Nanobody mutations at the surface of a PYD and CARD domain containing protein

The starting nanobody covers a largely helical surface where acidic side chains border a hydrophobic patch. That surface belongs to the PYD and CARD domain containing protein of Sparidae, the sea breams.

Target sequence: MPPKTIKRAIKNCLENLPEKDFKKFCDALISDAGIATSRVENKDYLEVTNVIVSNFGEAKALDVVIELLEDIGCKDKADALVAETKELTSKAGSSRSAGASAGTDRVTPKADGGHFVDKHKVQLIQRVKSIAQILDQLLTKKVINQETYDHIRALRPPQEQMRELYSFLNAPACKDIFYEILVENQKYLIDDLKKNE

Starting nanobody: EVQLVESGGGVVQPGRSLRLSCAASGFKIKFFTMHWVRQAPGKGLEWIGNIEFRGATDYNPSLKSLVTISRDDSTNTLYLQMNSLRAEDTAIYYCARQDIQYNYFNYWGKGTLVTVSS

In silico complex, binder last:
């Protein structure tokens, strides 16, 4: 029975790898595709499939698996996976990041307490009222792209927009830019938060 | 260990071209969206452009006609070609790796300085 989803096709492919090839595949996930050892080490094909799909999204996950299989010398498996998923990918087309940042899987919490914006995350989420201006400036400064901007702008209420924005602000430089924008646009809020540190 | 090392910066005359390199280790760049970003003295960060997993590129509209991003998967190296350089292009140029699921950069290089002066 042909797979109904990309995720199921990946699962079936990894299930049918000889153990030696599955270990090579997992090693390549760690060394080449940036997956943490702890997420893959000693995991079965179901768990590894879930990790890949949650990490890359279904469309990118397929391409990553195909490339890794070729890289480890399993081109026959890669070609079979391409053939098996041909109908699924031709209908979906090449999604130019249309859903990549808006993936269905929730990401890890951003409970980093070192930066000012992280330390005051809860208060900023609740009290910032003019997020559209903040998003405009983040887009202009290329902290977020147009797809991310549109995704966040579509959320309701403003608190959800702020929560989602935080999932995109993990680099210290991006947090610094966000802080500078807050100081320019929300000065009294920032001053009040500093007073209560 | 993920590392990004930029090179190819230096002093160059206005109107000339320059190609910057970013050598990546600890991962393969073909699996990530890679970015070029620059910071002029005393200014904020300016996004230049990216190259996505499947090789598609996107650019800052103000720079689009002047820059080209490419990569060589066999050497695991990202490139930035800059043409018709101007004094305002003086900056530290960084390569950065985008997080797989999000529009933020989880690894940065140390940068390479480009100075455009006569």
């Amino acid at each position: 029975m042909p797979p109904k989803t990309i995720k199921r096709a990946i699962k079936n492919c990894l299930e049918n790898l000889p153990e030696k090839d599955f270990k090579k595949f997992c090693d390549a996930l760690i060394s080449d595709a940036g997956i943490a050892t702890s997420r893959v080490e000693n995991k079965d094909y179901l768990e590894v499939t879930n990790v890949i799909v949650s990490n890359f999204g279904e469309a990118k996950a397929l391409d990553v698996v195909i490339e890794l299989l070729e890289d480890i010398g399993c081109k026959d498996k890669a070609d079979a996976l391409v053939a098996e998923t041909k109908e699924l990918t031709s209908k979906a087309g090449s999604s130019r990041s249309a859903g990549a940042s808006a993936g269905t899987d929730r990401v890890t919490p951003k409970a980093d307490g070192g930066h000012f914006v992280d330390k005051h995350k809860v208060q900023l989420i609740q009290r910032v009222k003019s997020i559209a201006q903040i998003l405009d400036q983040l887009l202009t400064k290329k902290v977020i792209n147009q797809e991310t901007y549109d995704h966040i702008r579509a959320l309701r209420p403003p608190q959800e927009q702020m929560r989602e924005l935080y999932s995109f602000l993990n680099a210290p430089a991006c947090k610094d830019i966000f802080y500078e924008i807050l100081v320019e646009n929300q000065k009294y809020l920032i001053d009040d938060l500093k007073k209560n540190e | 260990e993920v590392q990004l090392v930029e090179s190819g910066g230096g002093v160059v005359q206005p109107g000339r071209s320059l190609r910057l390199s970013c050598a990546a280790s600890g991962f393969k760049i073909k699996f990530f969206t890679m970015h070029w970003v620059r910071q002029a003295p005393g200014k904020g960060l300016e996004w230049i452009g990216n190259i996505e997993f499947r090789g598609a590129t996107d650019y800052n509209p103000s720079l689009k006609s002047l820059v080209t991003i490419s990569r060589d998967d066999s050497t695991n190296t990202l490139y930035l070609q800059m043409n018709s350089l101007r004094a305002e292009d003086t900056a530290i140029y960084y390569c950065a790796r985008q997080d797989i699921q999000y529009n933020y950069f989880n690894y940065w290089g140390k940068g390479t300085l480009v100075t455009v002066s006569s």

All structures and binding effects here are predicted by computation, and none is measured. Numbering is sequential along each chain, and residues belong to the nanobody unless assigned to the target. Each candidate is made from, and compared with, the best design so far, called the incumbent.

Problem 1. What does Q101Y in CDR3 do?

Solution. Predicted binding is much weaker. Q101 rests against target N55, whereas the tyrosine candidate has no reliable pose. The ring may be hard to accommodate in the starting arrangement.

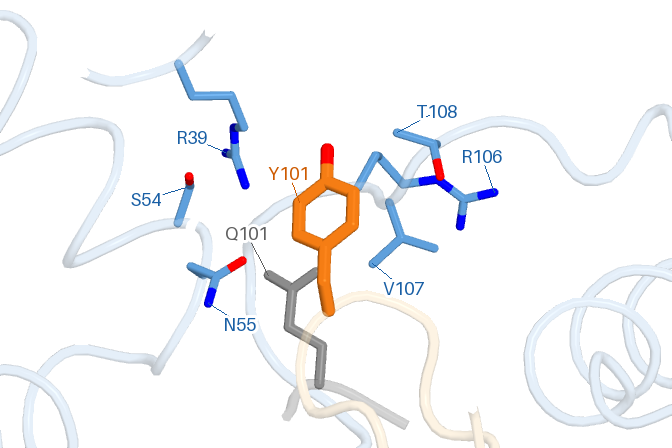
Q101Y is laid onto the starting pose near target R39 and N55, with the old side chain gray, the new one orange and target residues blue. Only one of the repeated predictions is pictured each time, with dashes for its possible hydrogen bonds; some don't hold up in repeat predictions, and the text doesn't count them.

Problem 2. How does K28W in CDR1 fare with N103D in CDR3?

Solution. The candidate comes out far behind in the prediction and cannot be placed confidently. K28 holds target D32 through packing, a backbone hydrogen bond and a salt bridge, while N103 has no stable partner. Removing a positive charge and adding a negative one may both suit this acidic surface poorly.

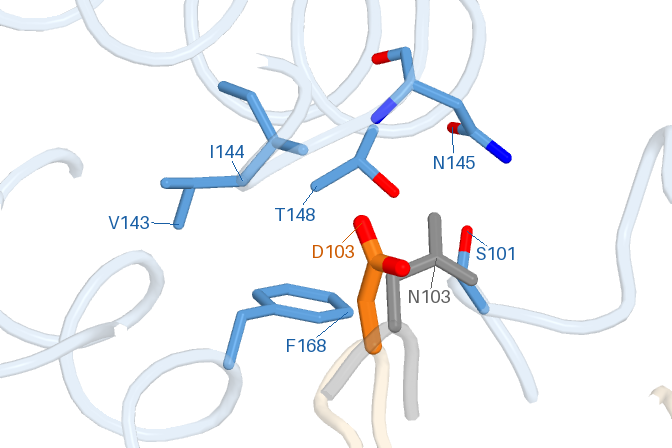
N103D is laid onto the starting pose near target N145, T148 and F168.

Problem 3. What follows from G26I in CDR1 and I100V in CDR3?

Solution. Computed binding drops sharply, leaving no dependable pose. G26 grazes target S31, and I100 lies against target N55 and F56. Replacing glycine may strain one loop while valine shortens the other's reach, but the effects cannot be separated.

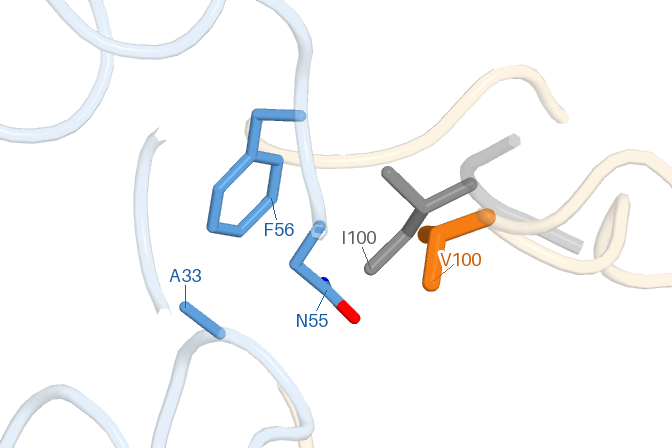
I100V is laid onto the starting pose near target N55 and F56.

Problem 4. What happens when K28N accompanies Q101Y?

Solution. The modelled interface deteriorates. N28 keeps the packing and backbone bond with target D32 but, being neutral, loses the salt bridge. In a different pose, Y101 touches target N55 and hydrogen-bonds to target R39, so an added bond does not guarantee a net gain.

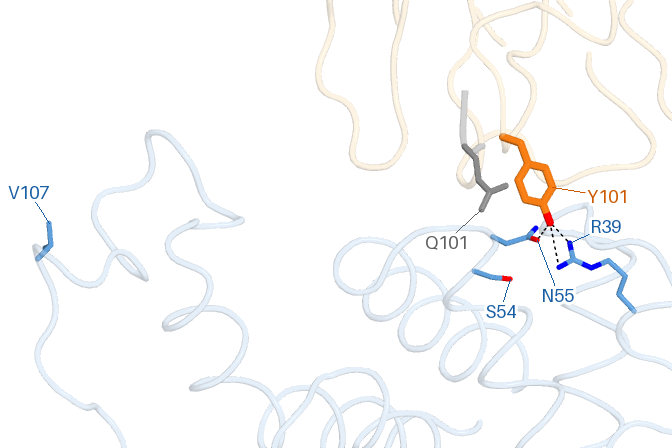
Q101Y appears with target R39, S54 and N55.

Problem 5. How do R54K in CDR2 and N103G perform together?

Solution. Predicted binding is stronger, and this candidate becomes the incumbent. K54 preserves arginine's packing and salt bridge with target D63, and position 103 has no lasting contact before or after. The pose shifts, but the contacts do not explain the gain.

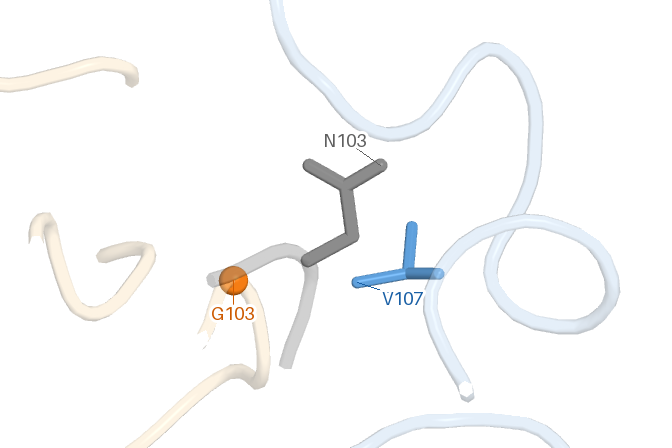
N103G is shown with target V107.

Problem 6. What is the effect of K28N with F53K in CDR2?

Solution. The pair is predicted to be strongly deleterious, and no trustworthy pose emerges. The mutations remove both the charge that pairs with target D32 and the ring that covers target D63 and V64. Either loss could matter.

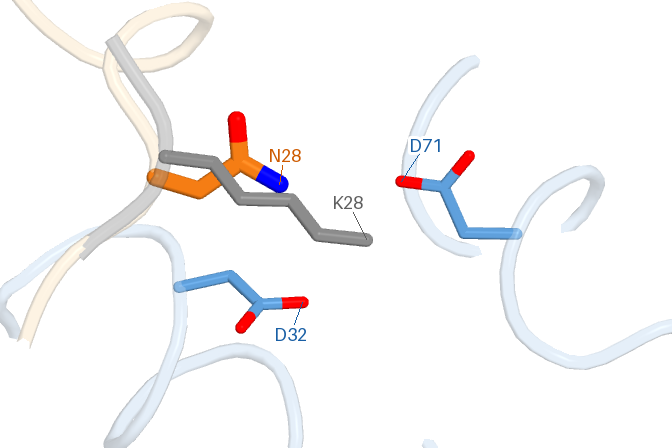
K28N is laid onto the incumbent's pose near target D32 and D71.

Problem 7. Does K30R in CDR1 change anything?

Solution. Computed binding goes down. Arginine forms salt bridges with target E67 and D71 just as lysine does, so these contacts offer no explanation. Its broader tip may require the shifted pose, at some cost.

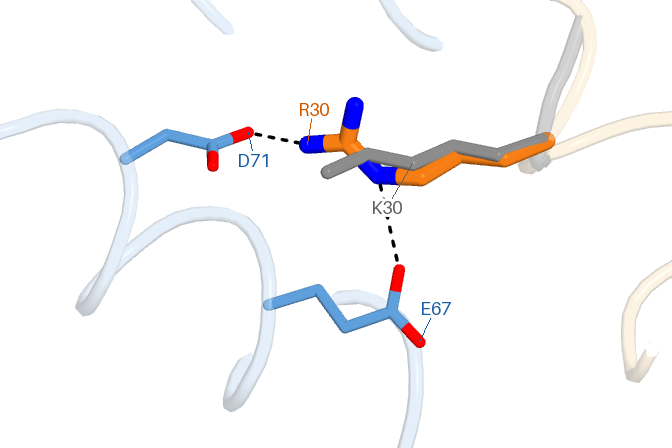
K30R appears beside target E67 and D71.

Problem 8. How does CDR1 respond to F27S with K28N?

Solution. The modelled interface deteriorates greatly. Position 27 only brushes target S31 and D32 in either form, while N28 keeps the backbone bond to target D32 without the salt bridge. Beyond that lost charge, removing F27 may deprive the loop of internal support.

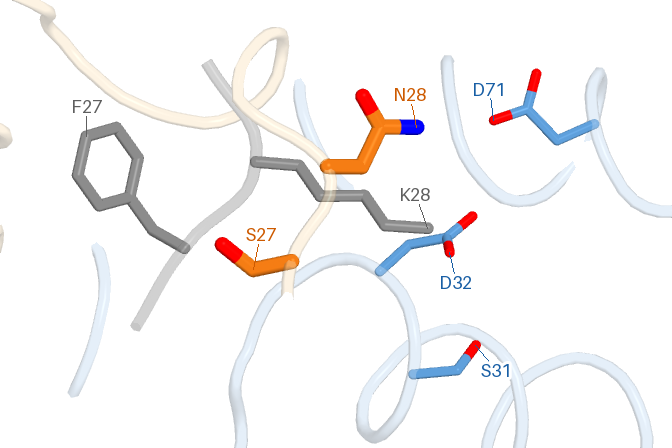
F27S and K28N are shown with target S31, D32 and D71.

Problem 9. Where do F31L and H35T, both in CDR1, leave the design?

Solution. It comes out behind in the prediction. F31 nestles among target D32, A33, V64, E67 and L68. Leucine loses target V64 and L68, and F53 also leaves target V64. A backbone hydrogen bond from L31 to target K60 and packing of W47 against target A171 apparently fail to compensate. Position 35 makes no persistent contact, though H35T could act indirectly.

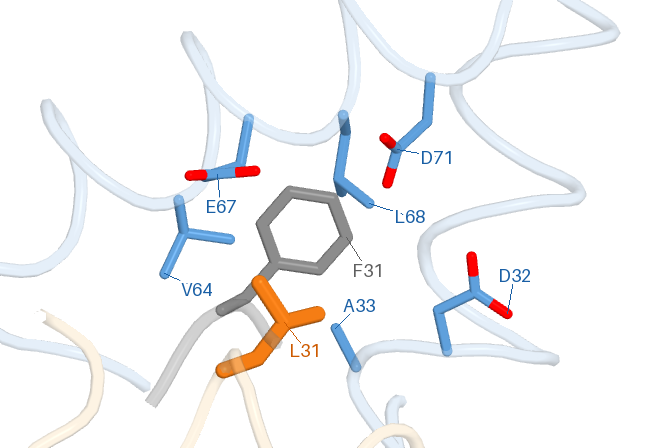
F31L appears with target A33, V64, E67 and L68.

Problem 10. What does I100N do?

Solution. The modelled interface improves, giving a new incumbent. N100 gives up packing against target N55, stays against target F56 and hydrogen-bonds to target K60. Neighbouring Q101 gains a backbone bond with target N55. A small polar side chain seems to let CDR3 settle better at this partly polar edge.

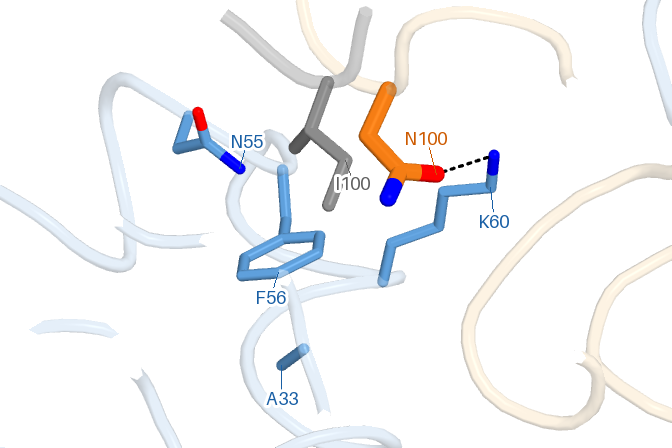
I100N is shown with target N55, F56 and K60.

Problem 11. How does F53R fare?

Solution. Predicted binding is weaker. Arginine trades the ring's packing against target K60, D63 and V64 for a salt bridge with target D63, and N100 loses its bond to target K60. Covering this patch appears to be worth more than another charge pair.

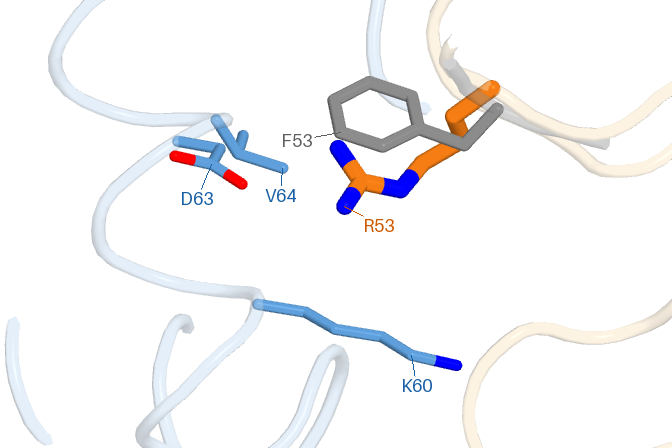
F53R appears beside target K60, D63 and V64.

Problem 12. What comes of D58Q in CDR2 with N106D in CDR3?

Solution. Computed binding goes up, and both mutations join the incumbent. Neither position contacts the target steadily, before or after. The pose shifts, however, bringing framework L45 against target I177 and W47 against target K142, which suggests an indirect benefit.

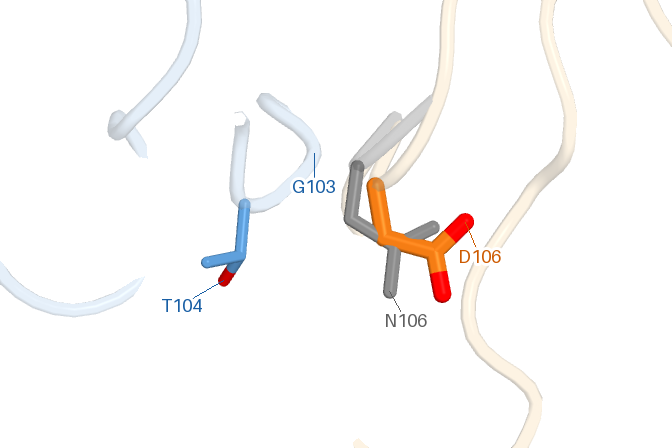
N106D is shown with target G103 and T104.

Problem 13. What is the result of K30T with K54Y?

Solution. The pair is predicted to be deleterious. Short, neutral T30 loses the salt bridges to target E67 and D71, a plausible cost. The nanobody sits differently, and where K54 leans on target D63, Y54 hydrogen-bonds to it and packs against target K60.

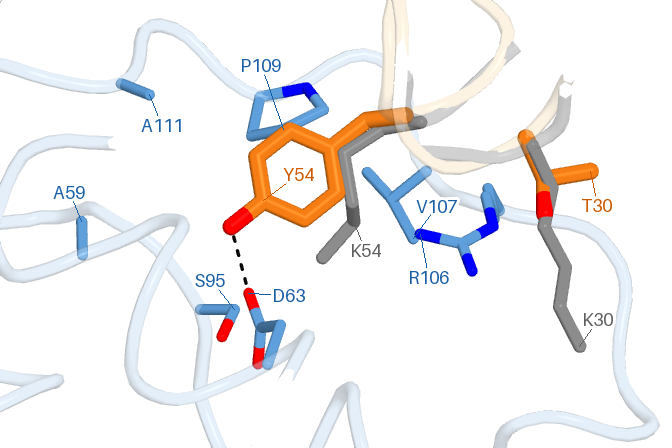
K54Y and K30T are shown with target residues including A59, D63 and R106.

Problem 14. How does F31L behave alongside G103S?

Solution. Predicted binding is far weaker. Leucine again loses target V64 and L68. G103 only skims the target, whereas S103 forms a backbone bond with target K142, which now meets Q101 and Y102. W47 moves to target P172, L45 leaves target I177, and Q101 loses its backbone bond with target N55. Either mutation may drive this rearrangement.

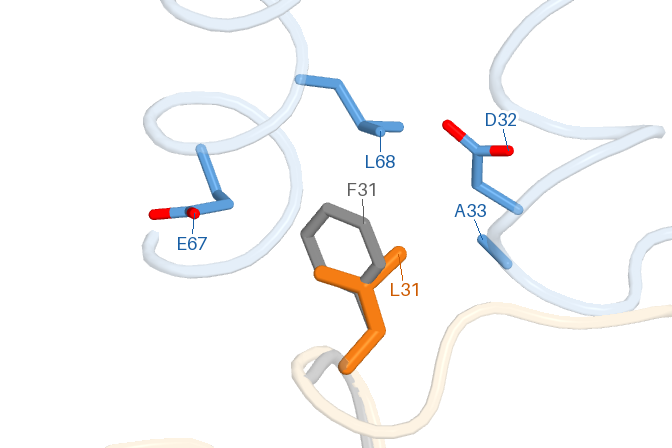
F31L appears with target D32, A33, E67 and L68.

Problem 15. What about F31R alone?

Solution. Computed binding falls steeply, with no credible pose. Despite the acids nearby, arginine is probably a poor substitute for a ring covering the nonpolar target residues A33, V64 and L68.

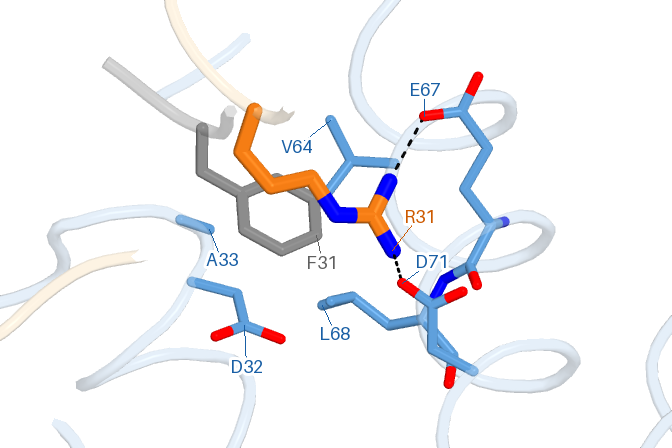
F31R is shown with target D32, V64, E67 and L68.

Problem 16. What do Q58F and D106Y do together?

Solution. This candidate finishes behind in the prediction. Like the residues they replace, neither aromatic finds a stable partner. The shifted pose parts L45 from target I177 and W47 from target K142, which may account for the decline.

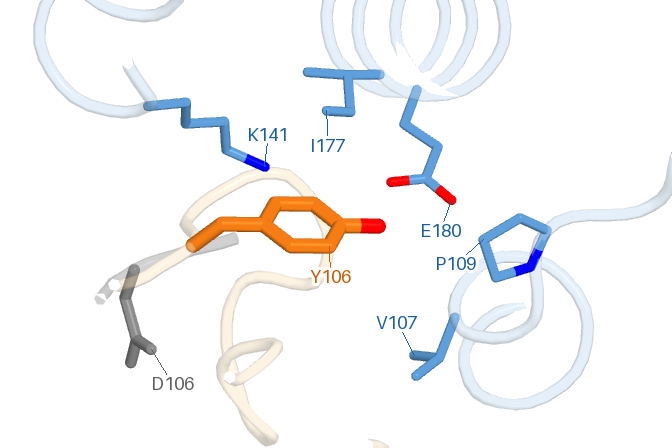
D106Y appears with target K141, I177 and E180.

Problem 17. How does Q98H in CDR3 compare with the incumbent?

Solution. The modelled interface deteriorates. Q98 lightly touches target A98, G99, A100 and N145, while histidine holds no regular contact, and W47 loses target K142. Glutamine may help position the loop and nearby framework.

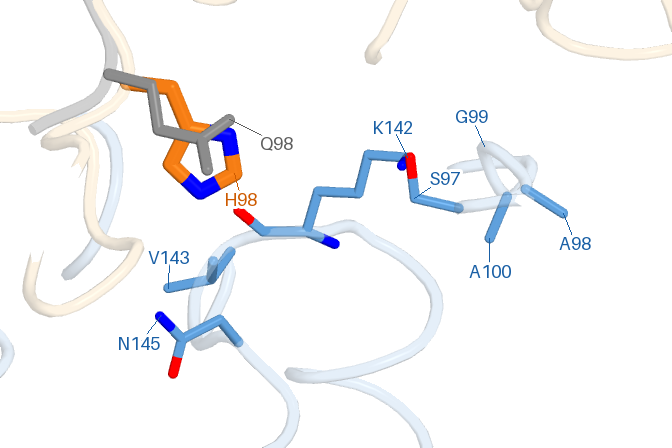
Q98H is shown with target A98, G99, K142 and N145.

The best design is candidate 12, which carries R54K, D58Q, I100N, N103G and N106D. Its predicted binding is much stronger than that of the start, and its interface is modelled with confidence.

Final nanobody: EVQLVESGGGVVQPGRSLRLSCAASGFKIKFFTMHWVRQAPGKGLEWIGNIEFKGATQYNPSLKSLVTISRDDSTNTLYLQMNSLRAEDTAIYYCARQDNQYGYFDYWGKGTLVTVSS

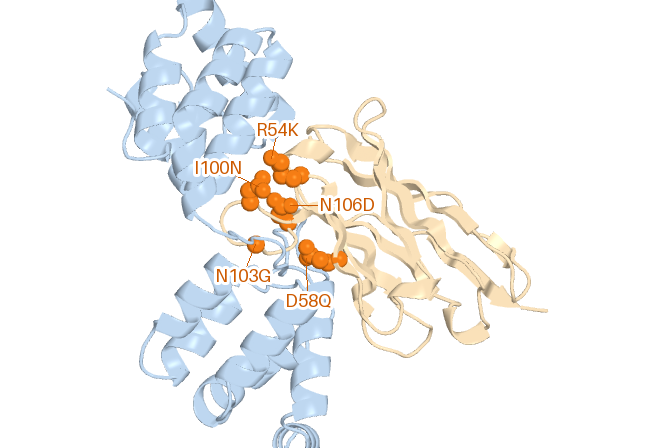
The whole final complex shows the target in pale blue and the nanobody in pale orange, with side chains that differ from the start as orange spheres.

The predictions favor phenylalanine at 31 and 53, covering the patch around target V64, with F32 against target A33. They favor lysines along the acidic rim: K30 pairs with target E67 and D71, while K28 and K54 lie against target D32 and D63, respectively, although their salt bridges are absent from the final model.

In CDR3, modest polar side chains are preferred. N100 rests on target F56, though its bond to target K60 does not persist, and Q101 bonds to the backbone of target N55. Large hydrophobic and aromatic residues cover a second surface, with L45, W47, Y104 and W108 meeting target I177, K142, F168 and A173, respectively.

The predictions argue against exchanging the central rings for charged side chains, replacing the CDR1 lysines, or introducing rings at 98, 101, or 58 and 106 together. They also favor judging each mutation by the whole pose, since positions with no steady contact can still change how the framework meets the target.